Designing a minibinder for a VapC toxin

The target is a VapC family toxin from a type II toxin-antitoxin system in Paenibacillus. The site is a mostly helical surface where nonpolar side chains lie among charged and polar ones.

Target sequence: MSRNKVVIDTNIWLYVVAGVPSAVRYLTQLLEQQETDMYYSAVTYIEIYSYSNLDNEKRRVFDQLLSIGKIVEVNEQISRVAADLRAARKKETDKNLKLADACVAATALIQSAVLITNDIDDFKNIEQLKCLNPIDPTELNG

The binder has 66 residues and meets the site with two helices joined by a loop.

Starting sequence: MKKKLTRSERRSMMALFLKFFEYMLESKRKKSDDDGKEDKDESYEEIVFTAFKEFDEALEEYAKKQ

Predicted starting complex, target first:
Amino acid sequence: MSRNKVVIDTNIWLYVVAGVPSAVRYLTQLLEQQETDMYYSAVTYIEIYSYSNLDNEKRRVFDQLLSIGKIVEVNEQISRVAADLRAARKKETDKNLKLADACVAATALIQSAVLITNDIDDFKNIEQLKCLNPIDPTELNG
Amino acid sequence: MKKKLTRSERRSMMALFLKFFEYMLESKRKKSDDDGKEDKDESYEEIVFTAFKEFDEALEEYAKKQ
């Protein structure tokens, strides 16, 4: 059984809870395969659980949802890759790659995983990084 | 006493839940379109959180029987 690997970005998890049909369908298809390893970065965890209005009931929902994947810590190796990505983006474009995005991209690179995100433009020009946007944009605003 | 479900079991049960969840959401969108307006008191977020709460309760009951 191999070894398709994905790193799921914050916005995808949030879209599932928001009921965005393409997000729900994508996650369902991944789970039905059972051949795909699902990861998320510790920074994704931080972003999700730092909402100011997250009460205990909402926290339990995210606990259940995230339990289907594996959290990846920001260890020294990922930190080094993330730092290199930020420096390169700043040098090439004079724009900052956000710290959380750098950690997520570095995690995907280290895991040899496809990054699943709605914001693939934020990750463009990162060599060797593969991104997939499963979201139908017509579903976000109507 | 609470470590009954493996990740594989949680993924399988979540997959079934999400299929029903997707069906419910599509059904509500169709009803809104047929009525010409999608304004209802019940928000998608309320539906989502209620559904996940019921799923969490079902998982806990299943785990106790293992």
């Amino acid at each position: 059984m191999s070894r398709n690997k994905v790193v799921i970005d914050t916005n995808i998890w949030l879209y599932v809870v928001a009921g965005v049909p393409s997000a729900v369908r994508y996650l369902t298809q991944l789970l039905e395969q059972q051949e795909t390893d699902m990861y998320y970065s510790a920074v994704t965890y931080i972003e999700i659980y730092s909402y100011s209005n997250l009460d205990n009931e909402k926290r339990r929902v995210f606990d259940q949802l995230l339990s289907i994947g594996k959290i990846v810590e920001v260890n020294e190796q990922i930190s080094r890759v993330a730092a290199d990505l930020r420096a390169a983006r700043k040098k090439e474009t004079d724009k900052n790659l956000k710290l959380a995005d750098a950690c997520v991209a570095a995690t995907a690179l280290i895991q040899s995983a496809v990054l699943i995100t709605n914001d693939i433009d934020d990750f463009k020009n990162i060599e060797q990084l593969k991104c997939l946007n499963p979201i139908d944009p017509t579903e976000l605003n109507g | 006493m609470k470590k009954k479900l493996t990740r594989s079991e949680r993924r399988s049960m979540m997959a079934l839940f999400l299929k029903f969840f997707e069906y419910m959401l599509e059904s509500k969108r169709k009803k809104s379109d047929d009525d010409g307006k999608e304004d209802k008191d019940e928000s998608y977020e309320e539906i989502v959180f209620t559904a996940f709460k019921e799923f969490d309760e079902a998982l806990e009951e299943y785990a106790k029987k293992q």

All structures and binding effects described here are computed predictions, not laboratory measurements. Each candidate is built from the best design so far and compared with it. Residues belong to the binder unless labelled as the target's.

Q: Leu18, in the first helix, rests against target Val24, Leu27 and Thr28. What does L18A do?

A: It gives a poorer predicted binder, which cannot be placed reliably on the target. Alanine is probably too short to cover the largely nonpolar patch that leucine reaches. The starting design stays.

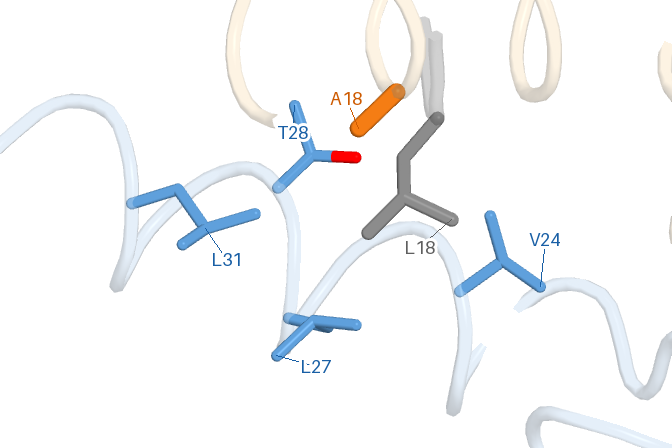
L18A near target Val24, Leu27, Thr28 and Leu31, with the old side chain in gray, the new one in orange and target residues in blue. The close-ups each come from a single predicted structure, whose polar contacts are dashed; only those that persist from model to model count as bonds in the text.

Q: What about A15I/D41Y/Y44N? Ala15 in the first helix touches target Leu31, loop residue Asp41 has no lasting contact, and Tyr44 in the second helix grazes target Ala18.

A: The candidate ranks about the same and is not kept. Ile15 reaches target Glu32 as well as Leu31, and Asn44 hydrogen bonds to the backbone of target Gly19. Meanwhile, Arg11 moves its hydrogen bond from the backbone of target Thr36 to that of Leu31 and leaves target Ile68. The gains and losses may cancel.

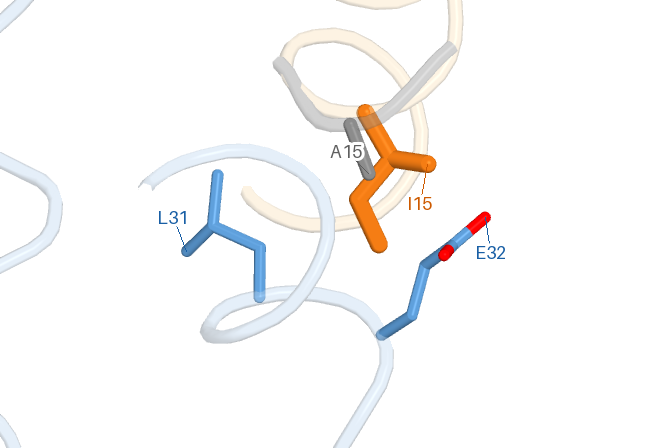
A15I beside target Leu31 and Glu32.

Q: Leu25 in the first helix lies against target Gly19, while Asp41 and second-helix Glu45 have no steady partners. How does L25E/D41Y/E45K fare?

A: It ranks worse, with no dependable binding position, and is dropped. A charged glutamate may be costly where leucine covered the target's backbone, although the charge reversal at position 45 could also contribute.

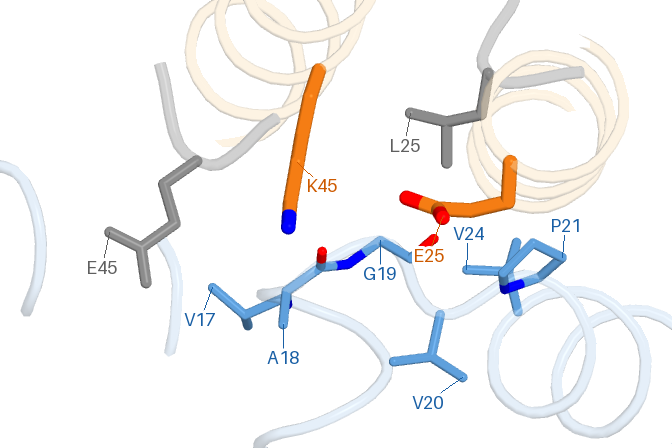
E45K and L25E laid onto the earlier design's pose, near target Val17, Ala18, Gly19 and Val24.

Q: What happens with R10A/L18I/L59K? Arg10 in the first helix hydrogen bonds to target Ser67, Leu18 covers its nonpolar patch, and Leu59 in the second helix brushes target Gln64.

A: These substitutions are expected to reduce affinity, so the starting design stands. The modelled complex is uncertain. Alanine cannot make arginine's side-chain hydrogen bond, and isoleucine branches closer to the backbone than leucine, so either lost bonding or altered shape could be responsible.

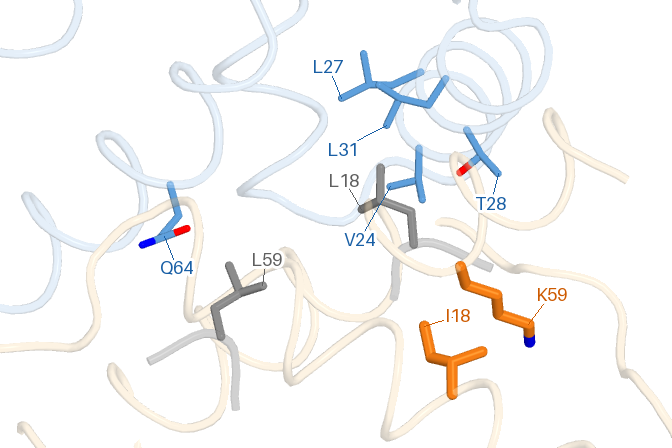
L18I and L59K laid onto the earlier design's pose, with target Val24, Leu27, Thr28 and Gln64.

Q: Glu22 in the first helix forms a salt bridge with target Arg25, and Phe49 in the second touches target Val17, Lys58 and Val61. What comes of E22P/F49Y?

A: Predicted binding is essentially unchanged, and neither substitution is kept. Pro22 gives up the salt bridge and touches target Val24, while Tyr49 retains only target Val61. Proline usually strains a helix, so these contacts do not readily explain the tie.

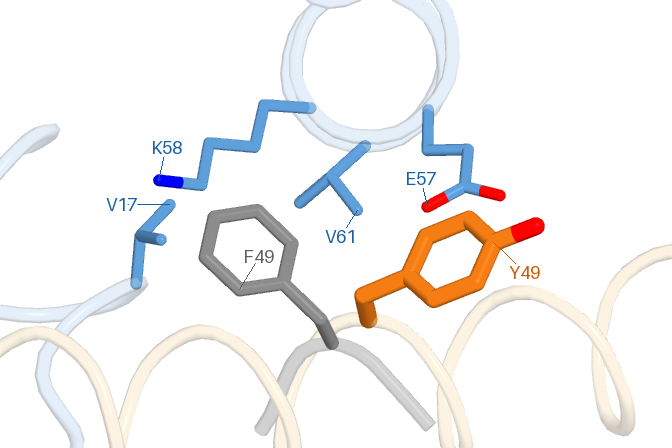
F49Y among target Val17, Glu57, Lys58 and Val61.

Q: How does R10Y/A15I/E22L/K37P compare? Arg10, Ala15 and Glu22 meet target Ser67, Leu31 and Arg25 respectively, and Lys37 in the loop has no regular partner.

A: It ranks better and becomes the best design so far. Tyr10 hydrogen bonds to target Ser67 and the backbone of target Gln64, Ile15 adds target Glu32, and Leu22 lies across target Pro21, Val24 and Arg25. Glu26 takes over the salt bridge to that arginine, while Arg11 and Leu18 shed some contacts. Covering more nonpolar surface while preserving a charge pair may explain the gain, but no single substitution can be credited.

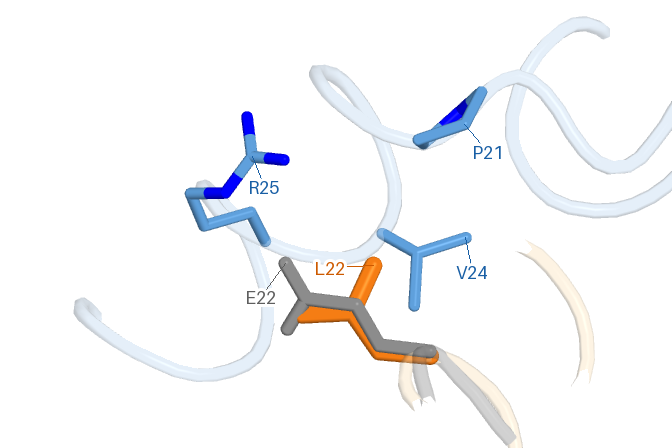
E22L beside target Pro21, Val24 and Arg25.

Q: Tyr10 now bonds to target Gln64 and Ser67, Leu18 touches target Thr28, and Glu45 pairs with target Lys58. What does Y10F/L18Q/E45S do?

A: The result is a far poorer predicted binder with no reliable placement, and it is discarded. Phenylalanine lacks tyrosine's hydroxyl, glutamine brings a polar group into nonpolar surroundings, and serine cannot form a salt bridge. Any of these could matter.

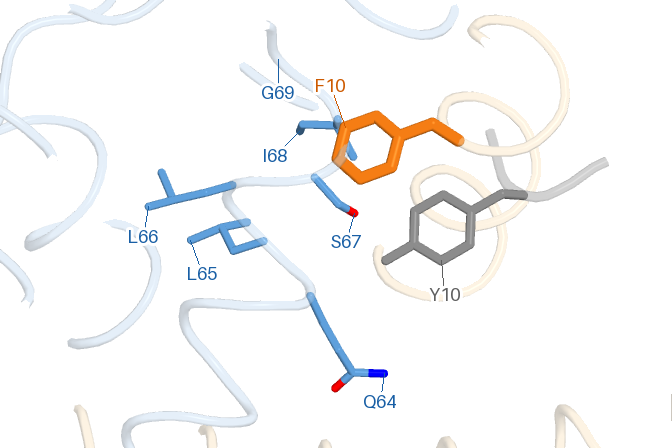
Y10F laid onto the earlier design's pose, near target Gln64, Ser67 and Ile68.

Q: What about K19N/L22D/L25N/D56W? Lys19 in the first helix pairs with target Glu32, and Leu22 and Leu25 together cover target Gly19, Pro21, Val24 and Arg25. Asp56 in the second helix bonds to target Arg60 and Gln64.

A: This candidate ranks far worse and is set aside. Its position on the target is unresolved. It removes the charges behind two salt bridges and replaces two leucines with short polar residues, probably weakening several parts of the interface at once.

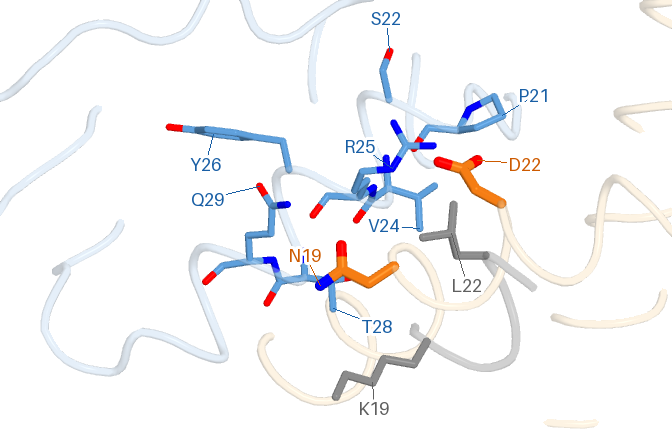
L22D and K19N laid onto the earlier design's pose, with target Pro21, Val24, Arg25 and Thr28.

Q: Asp41 in the loop still has no consistent target contact. What does D41Y do alone?

A: It leaves predicted affinity about where it was and is not adopted. Tyr41 only skims Gly142 at the end of the target chain, probably too little contact to matter.

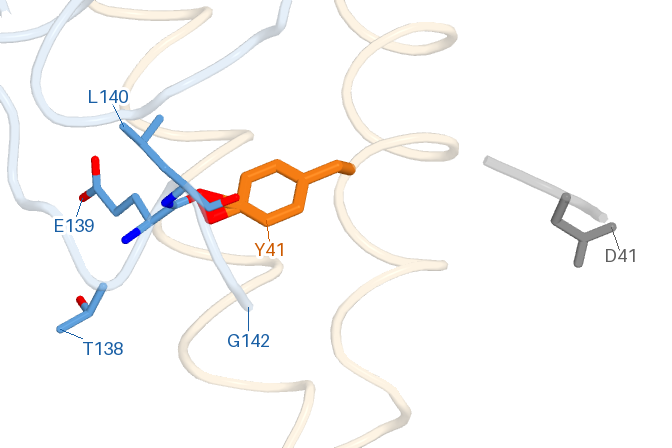
D41Y near target Thr138, Glu139, Leu140 and Gly142, with the old binder laid onto the new pose.

Q: Met14 in the first helix leans on target Ile68. How does M14F fare?

A: It is a better predicted binder and is carried forward. Phe14 touches target Gln64 as well as Ile68, and Phe52 also gains contact with that glutamine. Here the credit belongs to one substitution: a broad, rigid ring probably fills this space better than flexible methionine.

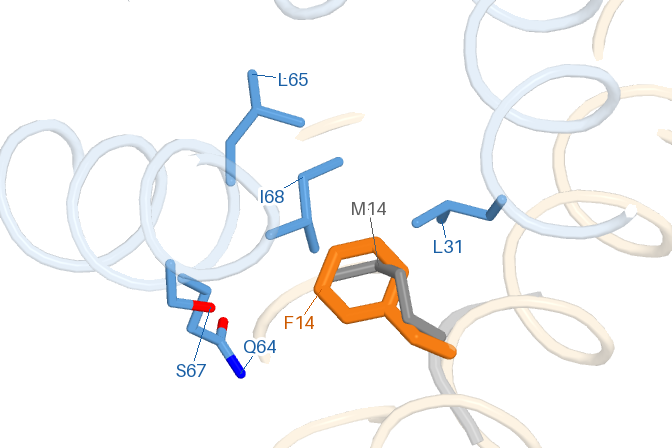
M14F among target Leu31, Gln64, Leu65 and Ile68.

Q: What follows from L18F/L22V/R29P/D56S? Leu18 touches target Thr28, and Leu22 spans target Pro21, Val24 and Arg25. Arg29 in the first helix bonds to the backbone of target Glu139, and Asp56 engages target Arg60 and Gln64.

A: The combination is expected to reduce affinity sharply and is rejected. No trustworthy complex emerges. Proline and valine may destabilize the helix, phenylalanine may crowd position 18, and serine lacks the charge to pair with target Arg60.

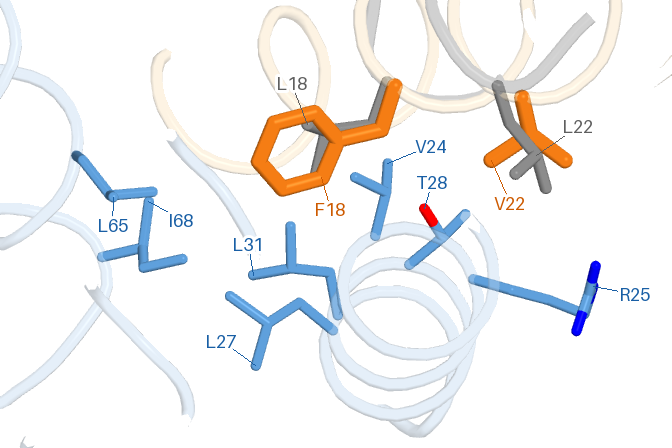
L18F and L22V near target Val24, Arg25, Leu27, Thr28 and Leu31.

Q: Arg11 in the first helix lies against target Leu31 and bonds to its backbone, while Phe52 in the second meets target Val61 and Gln64. What does R11M/F52I do?

A: It ranks far worse, with no settled binding position, so both original residues stay. Methionine cannot donate arginine's hydrogen bond, and isoleucine covers less surface than an aromatic ring. Either loss, or both, could explain the drop.

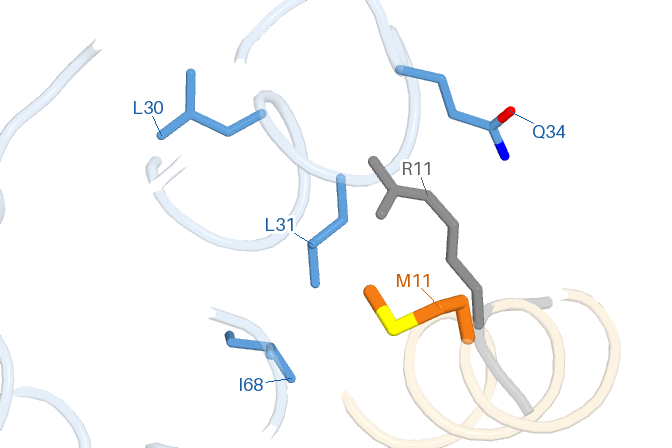
R11M beside target Leu30, Leu31, Gln34 and Ile68.

Q: How does F21L/D56E compare? Phe21 in the first helix touches target Val24, and Asp56 makes a salt bridge to target Arg60 and a hydrogen bond to target Gln64.

A: The pair is expected to enhance affinity greatly, and the candidate becomes the best design so far. Leu21 still touches target Val24, while Glu56 keeps the salt bridge but leaves target Gln64. Tyr44 gains target Gly19 and Phe52 gains target Leu65, though Glu45 loses its salt bridge and Lys19 its close packing with target Glu32. A smaller residue at position 21 might let the helices settle differently, but the contacts do not explain so large a gain.

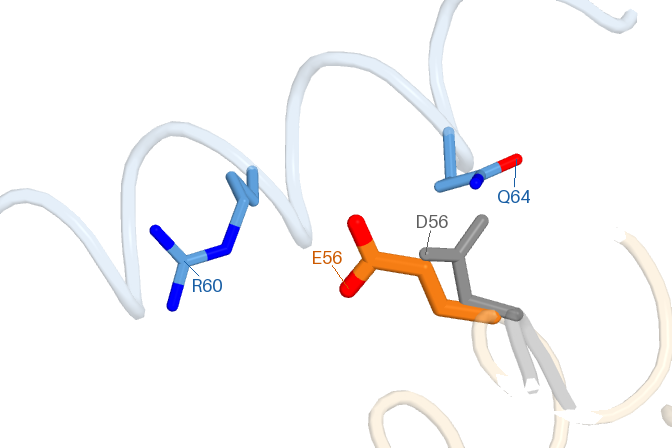
D56E with target Arg60 and Gln64.

Q: Arg11 holds target Leu31, Leu22 covers target Pro21, Val24 and Arg25, and Leu25 touches target Gly19 and Val24. What happens with R11Q/L22S/L25Q?

A: It is a much poorer predicted binder and goes no further. Its placement is uncertain. Both leucines give way to polar side chains that probably suit the surface around target Val24 less well, and the shorter Gln11 may also contribute.

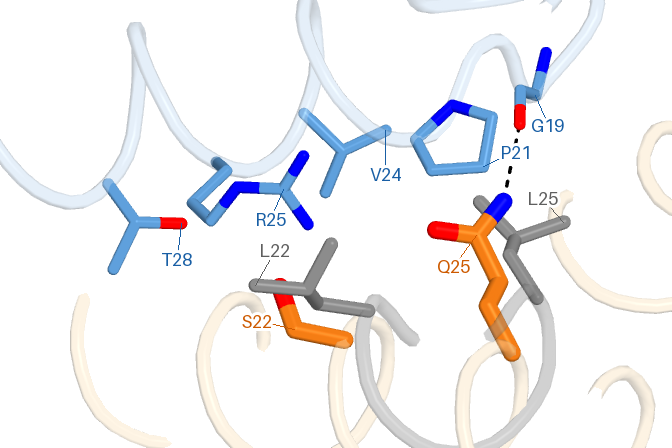
L25Q and L22S near target Gly19, Pro21, Val24 and Arg25.

Q: Phe49 sits against target Val17, Glu57, Lys58 and Val61. What does F49L change?

A: The ranking hardly moves, and Phe49 stays. Leu49 keeps target Glu57 and Lys58 but loses both valines, while Glu45 regains its salt bridge with that lysine, perhaps compensating. Together with the earlier tyrosine candidate, this suggests some latitude among large side chains here.

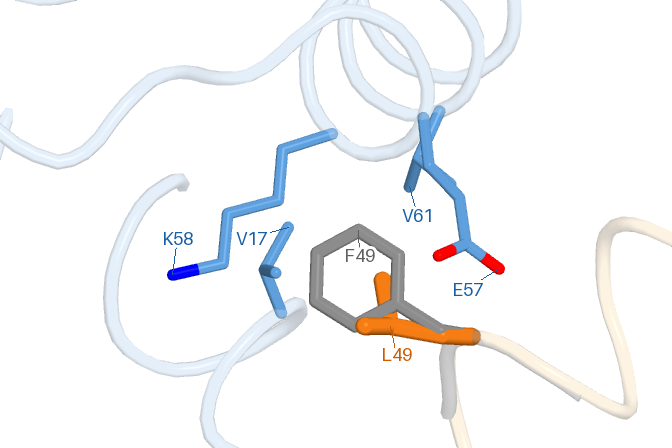
F49L among target Val17, Glu57, Lys58 and Val61.

Q: What about L22Q/L25F? Leu22 contacts target Pro21, Val24 and Arg25, and Leu25 contacts target Gly19 and Val24.

A: It ranks far worse, and both leucines are retained. Gln22 stays against target Arg25 and hydrogen bonds to target Thr28, but leaves target Pro21 and Val24. Phe25 adds that proline, and Tyr10 and Glu45 also gain contacts. However, Glu26 loses its salt bridge to target Arg25, and Arg29 a hydrogen bond to target Thr138. The new contacts apparently cannot replace the lost ones, though either substitution could be at fault.

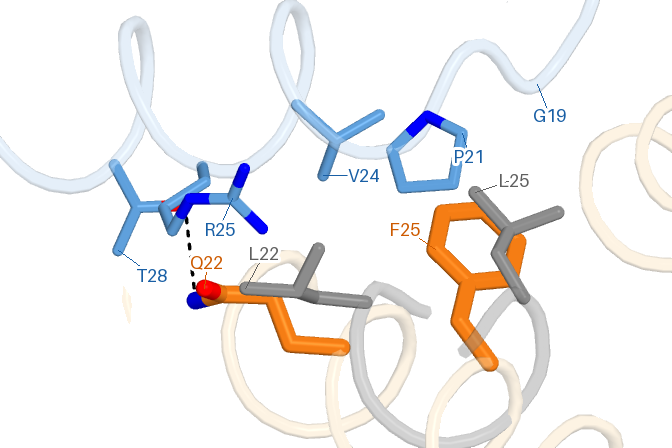
L22Q and L25F with target Gly19, Pro21, Val24, Arg25 and Thr28.

Q: Arg29 hydrogen bonds to target Thr138 and touches target Glu139. Lys2 near the chain's start and Phe17 in the first helix have no persistent contacts. How does K2P/F17M/R29K fare?

A: It ranks better and is kept. Lys29 forms salt bridges with target Asp136 and Glu139, while Pro2 and Met17 find no steady partners. Phe14 gains target Leu31, Lys19 shifts its packing from target Thr28 to Glu32, and Leu25 takes over target Pro21 from Leu22. The new charge pairs are a plausible cause, but indirect effects from the other substitutions cannot be excluded.

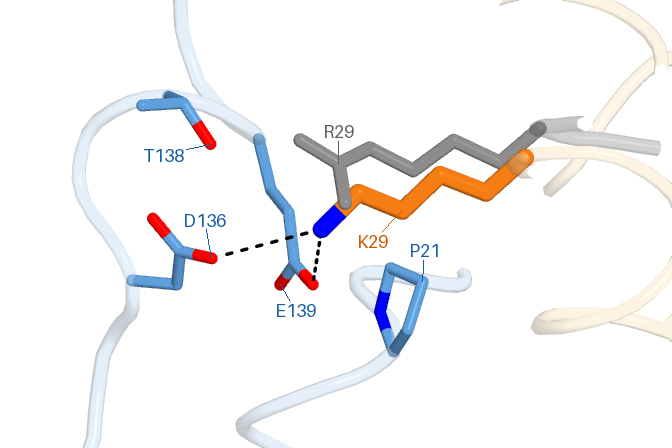
R29K near target Pro21, Asp136, Thr138 and Glu139.

That candidate is the best design overall. It carries K2P/R10Y/M14F/A15I/F17M/F21L/E22L/R29K/K37P/D56E and is a far better predicted binder than the starting design, with a confidently modelled interface.

Final sequence: MPKKLTRSEYRSMFILMLKFLLYMLESKKKKSDDDGPEDKDESYEEIVFTAFKEFEEALEEYAKKQ

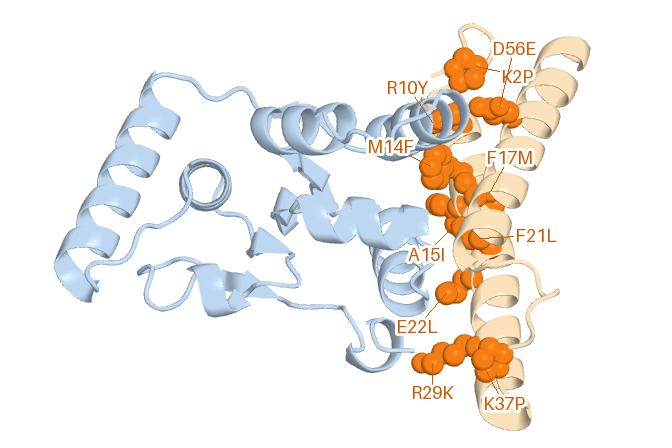
The final complex, with the target in pale blue, the binder in pale orange and side chains that differ from the start as orange spheres.

For this target, the predictions favor a continuous nonpolar face along the binder's first helix. Phe14, the only substitution shown to help on its own, fits among target Leu31, Gln64, Leu65 and Ile68. Ile15 and Leu18 cover the stretch from target Leu27 to Glu32, and leucines at positions 21, 22 and 25 surround target Val24. The second helix adds Val48 against target Val17, with Phe49 and Phe52 around target Val61. Position 49 also tolerates leucine.

Around that face, the predictions favor matched polar partners. Tyr10 hydrogen bonds to target Gln64 and Ser67, and Arg11 to the backbone of target Leu31. Lys19 pairs with target Glu32, Glu26 with target Arg25, Glu45 with target Lys58, and Lys29 with target Asp136 and Glu139. Every retained design has an acidic residue at position 56, although its salt bridge is not among the final contacts.

The clearest thing to avoid is shrinking Leu18 to alanine, and every candidate with another replacement there also ranks worse. With less certainty, because the substitutions come in groups, the predictions disfavor replacing Leu22 or Leu25 with polar residues, and giving up Arg11 or Phe52.